Client: A valine on one strand of cystatin A, a cysteine protease inhibitor, lies against several side chains of my nanobody. What surrounds it?

The target sequence is: MMPGGLTEAKPATPEVQEIANEVKPQLEEKTNETYQEFEAVEYKTQVVAGINYYIKVRVGDNSYIHLKIFKGLPGQNPTLTLTGYQTDKSKDDELTGF

The starting nanobody is: EVQLVESGGRLVRTGGSLRLSCAASGLTGGGDPISWFRQAPGKEREVVADIELERGGTWHADFVKGRFTISRDNAKNTVYLQMNSLKPEDTAVYYCARMNVGKGGNYDHWGQGTQVTVSS

Computed backbone of the complex, before any changes:
């Protein structure tokens, strides 16, 4: 069901790591976990009314979470919103549109 | 250095059509979107449509859906906005802008704008 328009996966940058960090509290609240490791490793994007980031985050040895994060347009919602996540992922699980 | 130059804005009648062009140079990677914004007098800029240049994914604002279409010609490094069924409310300066997704999803380059005026 995932629409076309997701980019190819790209290595995370320091700025993409900061996006993941900003939604980390939202994720921890929803999962009732506290993640000691939280390394963004790669991401995909999708154009919307703003941009969706799909970020693969390493949270342990072969333990990954996929985040879906919405960033709104300039002058709109200034905060990044965690809009979805998938737990129990491995290193080789591909980021998909969810 | 990324440079964006809009062209094609002019006066058209209500119900008319117009195609805007955004000539883009200096783009180094794929996947960064080019967006069309517009700004009417006394209003905030608003996004009209987006296209990402890697896979061609598009998005259009609801207020232009069915009337405007964003597209691209990669050979010419140009993004287009086809505007049909124009209304006086579409009168605005239209800007193209590039979003740097790897740098936090901010628009870091803007064109100078092209004026579209839709008369009754």

Consultant: That is target V47, met by binder P33, D50 and E52, numbering sequentially along each chain rather than by an antibody scheme. CDR2 also reaches the target's N-terminal segment, while CDR3 lies against target I51, Y53 and K71. All structures here are computed, and each outcome is a prediction from a modelled interface, not a measurement.

Client: What does the mutation T58F do as a first step?

Consultant: The modelled interface improves. In CDR2, threonine only grazes target V47, whereas phenylalanine rests against target M1, M2 and P3 and forms a backbone hydrogen bond with G4. The ring probably suits those nonpolar side chains. F58 enters the working design.

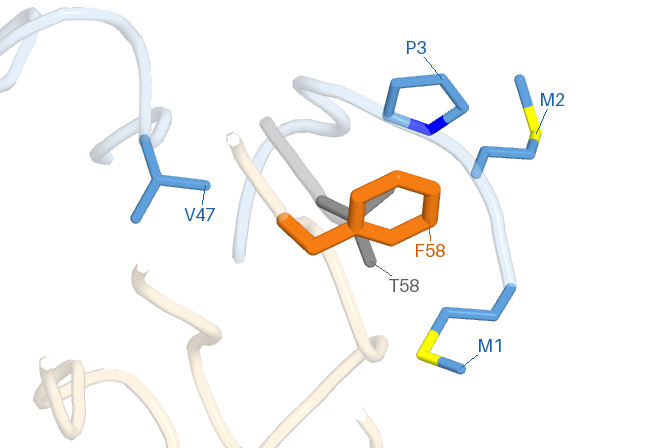
T58F near target M1, M2, P3 and V47, with the old side chain gray, the new one orange and target residues blue. Here and below, any dashes link polar atoms that lie close in one sampled model; the text counts only contacts that most of the models share.

Client: And G57E, next door?

Consultant: The interface deteriorates, so glycine stays. Its light contacts with target M2, G4, G5 and V47 give way to glutamate pressing on G5 and hydrogen bonding to its backbone. Binder F58 loses target M2, and binder G105 loses a bond to target K71, which may outweigh the gain.

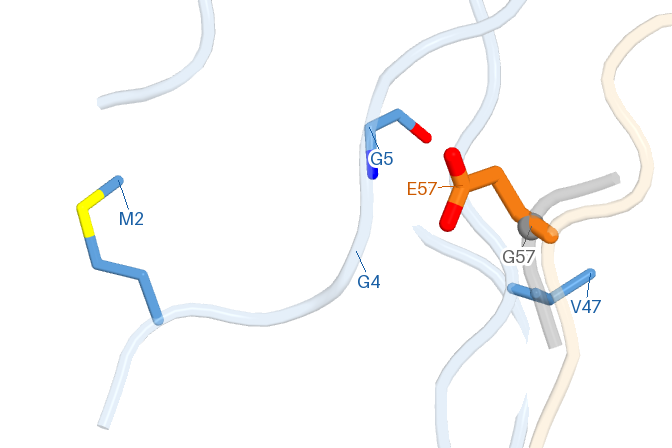
G57E with target M2, G4, G5 and V47.

Client: How does G102A in CDR3 fare?

Consultant: It improves the modelled interface and is carried forward. Either residue bonds through its backbone to target T13, and binder F58 actually loses its contacts with target M2, P3 and G4. The contacts don't explain the gain, though alanine might steady the loop.

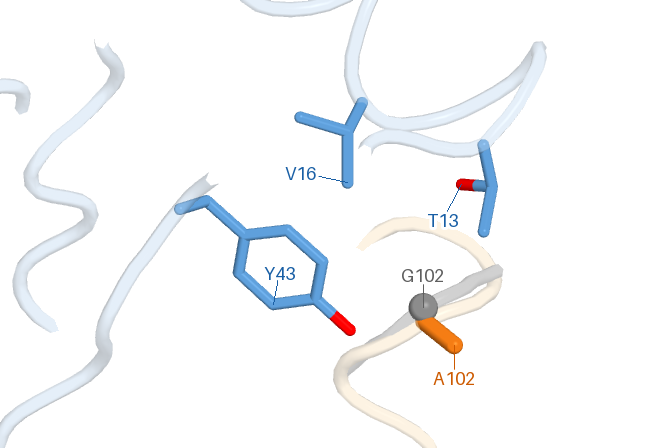
G102A beside target T13, V16 and Y43.

Client: What about G105W in the same loop?

Consultant: There is a large deterioration, and the mutation is dropped. Glycine's backbone hydrogen bonds to target Y53 and K71; tryptophan keeps neither bond and merely brushes K71. Binder N106 also loses its bond to K71, and binder E52 leaves target V47. The loop probably cannot seat such bulk.

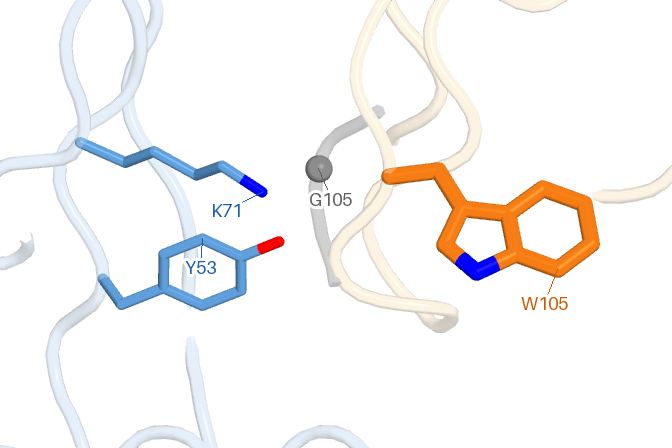
G105W with target Y53 and K71.

Client: And leucine there, G105L?

Consultant: The interface deteriorates, so G105 remains. The same hydrogen bonds disappear, and leucine hardly reaches target K71. Binder N106 now leans on that lysine, but framework F37 loses target P74. This suggests the loop depends on glycine's small size or backbone freedom.

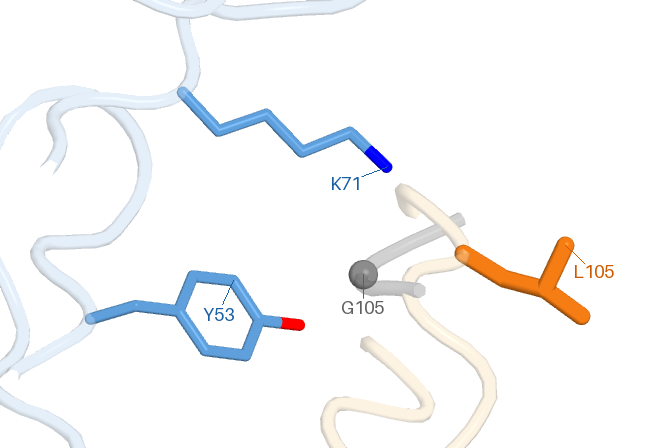
G105L with target Y53 and K71.

Client: What happens with G57L in CDR2?

Consultant: The modelled interface deteriorates sharply. Glycine skims target G5 and V47, while leucine lies against G5, L6 and T7, and its neighbours gain hydrogen bonds. However, binder E52 loses target V47, and binder E54 loses target T7 and its bond to the E8 backbone. Charged or nonpolar, a long side chain here seems to disturb other contacts, so G57 stays.

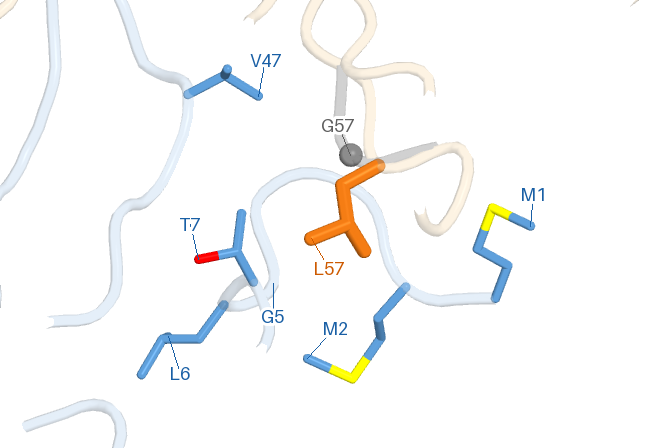
G57L among target M1, M2, G5, L6, T7 and V47.

Client: What does the step to Y107W give?

Consultant: Essentially no change. Either ring at this CDR3 position rests on target P74, a common pairing of aromatic and proline, and the larger one finds no new partner. The working design keeps tyrosine.

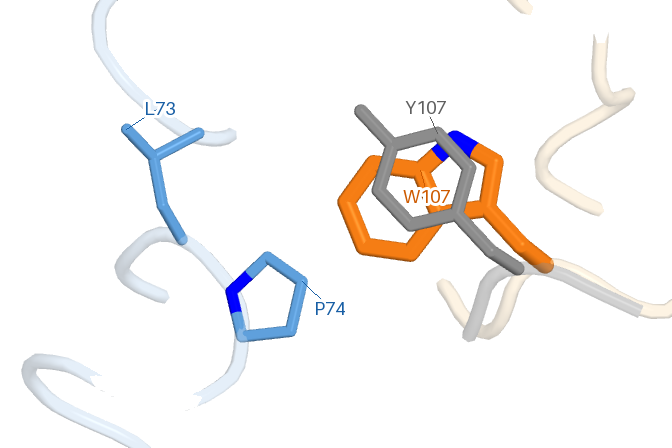
Y107W beside target L73 and P74.

Client: And the mutation D50L?

Consultant: With that, the interface improves. Aspartate at this CDR2 position contacts target V47, while leucine spans V47 and L73. Replacing a charge with hydrocarbon plausibly suits this nonpolar patch. Binder R55 also settles along target G4 to L6, giving up its salt bridge to E8, and binder W59 loses target V48. L50 joins F58 and A102 in the working design.

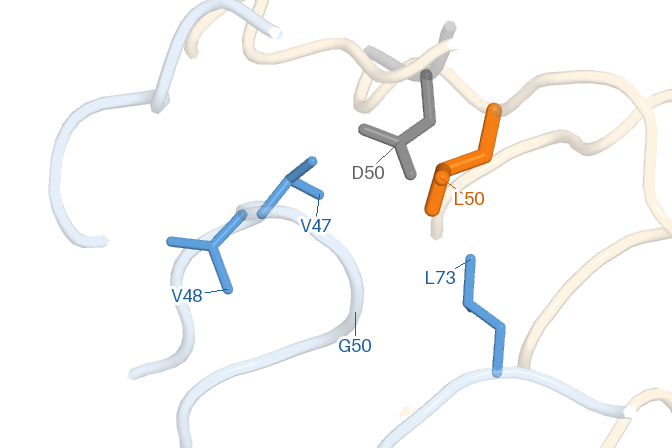
D50L with target V47, V48, G50 and L73.

Client: How does G105L behave on this background?

Consultant: The interface deteriorates greatly, and glycine is retained. Leucine now makes contact with target I51 and K71, but glycine's backbone bond to Y53 is gone, and binder P33 loses target V47. The added packing apparently cannot replace what glycine allows.

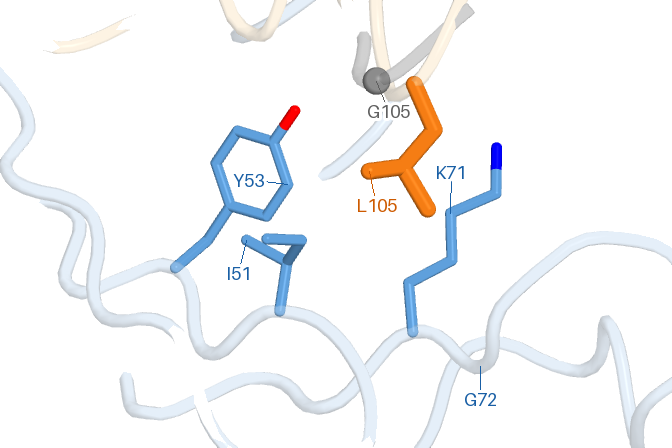
G105L among target I51, Y53, K71 and G72.

Client: What about W59I in CDR2?

Consultant: That step brings a deterioration, so W59 stays. Tryptophan touches target M1, A49 and L73; isoleucine exchanges M1 for V47 and V48. Meanwhile binder P33 loses target V47, binder L50 loses target L73, and binder K103 loses its salt bridge to target E15. The broad ring may be better at spanning the N-terminus and the nearby loops.

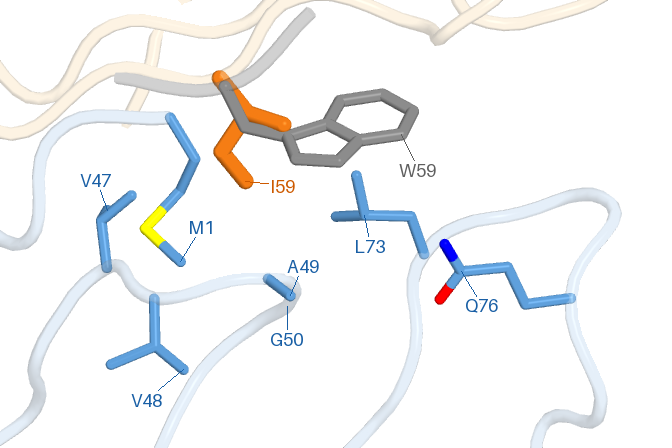
W59I with target M1, V47, V48, A49, G50, L73 and Q76.

Client: And R55K?

Consultant: The modelled interface holds level. Both side chains run along target G4 to T7. Lysine trades arginine's hydrogen bond to the L6 backbone for a salt bridge with target E8, seemingly an even exchange. R55 is kept.

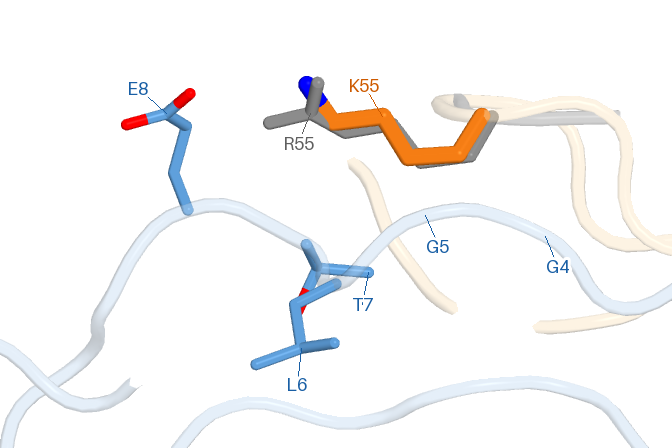
R55K along target G4, G5, L6, T7 and E8.

Client: What comes of L50I?

Consultant: The result is about the same, and leucine stays. Isoleucine keeps target V47 but not L73, and binder R55 loses packing along G4 to L6. In possible compensation, binder P33, E54 and W59 pick up target I51, E8 and V48, respectively.

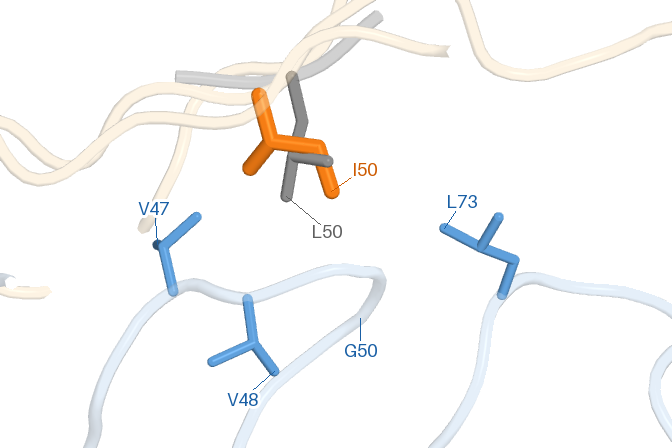
L50I with target V47, V48, G50 and L73.

Client: What if threonine returns, with F58T?

Consultant: The interface deteriorates. In the working design, F58 lies against target M1 and M2, with a backbone hydrogen bond to M2. Threonine gives these up for a glancing contact with V47. Binder R55 regains its salt bridge to target E8, but binder P33 loses target V47. Engaging the methionines appears to matter, and F58 remains.

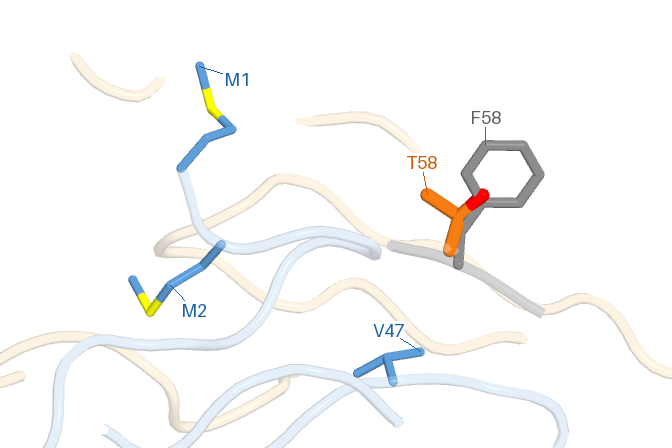
F58T near target M1, M2 and V47.

Client: How about R55L?

Consultant: It makes no appreciable difference, so arginine is retained. Leucine still covers target G5, L6 and T7, without the G4 contact or the bond to L6. Binder E54 loses its hold on target T7 and E8, and binder K103 its salt bridge. A positive charge at position 55 therefore seems dispensable.

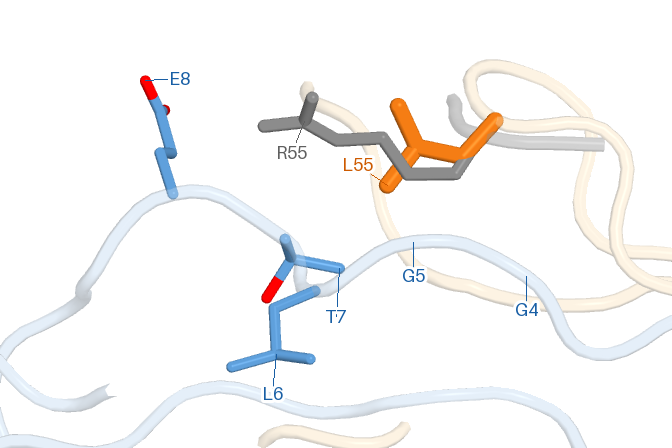
R55L along target G4, G5, L6, T7 and E8.

Client: What does V101I do in CDR3?

Consultant: The modelled interface deteriorates markedly, and valine stays. Valine sits on target T45 and bonds through its backbone to Y53. Isoleucine keeps both and adds packing against Y43, I51 and Y53, while binder P33 loses target V47. The extra carbon may crowd a snug site, though the contacts alone don't explain so large an effect.

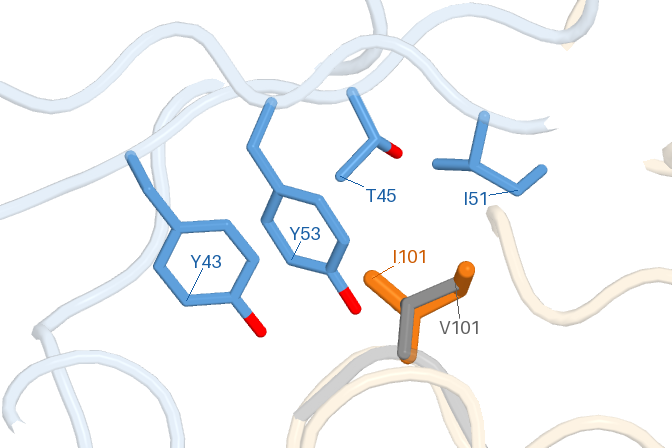
V101I among target Y43, T45, I51 and Y53.

Client: And V101T?

Consultant: The interface comes out much as before. Threonine, close to valine in size, preserves the contact with target T45 and the bond to Y53. Binder A102 gains a backbone bond to target Y43, while binder K103 loses its salt bridge. Size seems to count more than polarity here, and V101 is kept.

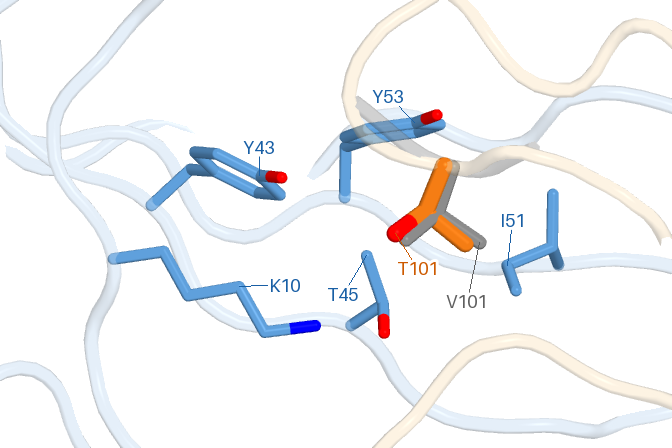
V101T among target K10, Y43, T45, I51 and Y53.

Client: Which design is best overall?

Consultant: The one carrying D50L, T58F and G102A. Its modelled interface improves greatly on the starting one and is predicted with confidence.

Its sequence is: EVQLVESGGRLVRTGGSLRLSCAASGLTGGGDPISWFRQAPGKEREVVALIELERGGFWHADFVKGRFTISRDNAKNTVYLQMNSLKPEDTAVYYCARMNVAKGGNYDHWGQGTQVTVSS

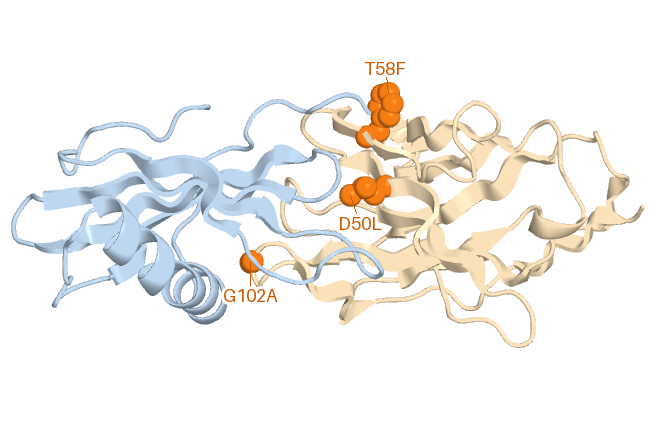
The whole final complex, with the target pale blue, the binder pale orange and the changed side chains L50, F58 and A102 as orange spheres.

Client: So what does this target want from a binder?

Consultant: The predictions favor nonpolar cover for target V47 and L73, with leucine or isoleucine at binder position 50, supported by P33, E52 and the binder's own V47. They favor aromatic F58 and W59 by the target's N-terminus, and tyrosine or tryptophan at 107, joining F37 against target P74. Binder position 55 accepts arginine, lysine or leucine.

In CDR3, the modelled interface relies largely on backbone hydrogen bonds, from binder V101 and G105 to target Y53, A102 to target T13, and G104 to target K71. Small residues are preferred: valine or threonine at 101, alanine at 102 and glycine at 105. The predictions argue against long side chains at 57 or 105 and isoleucine at 59 or 101, even where these add contacts of their own.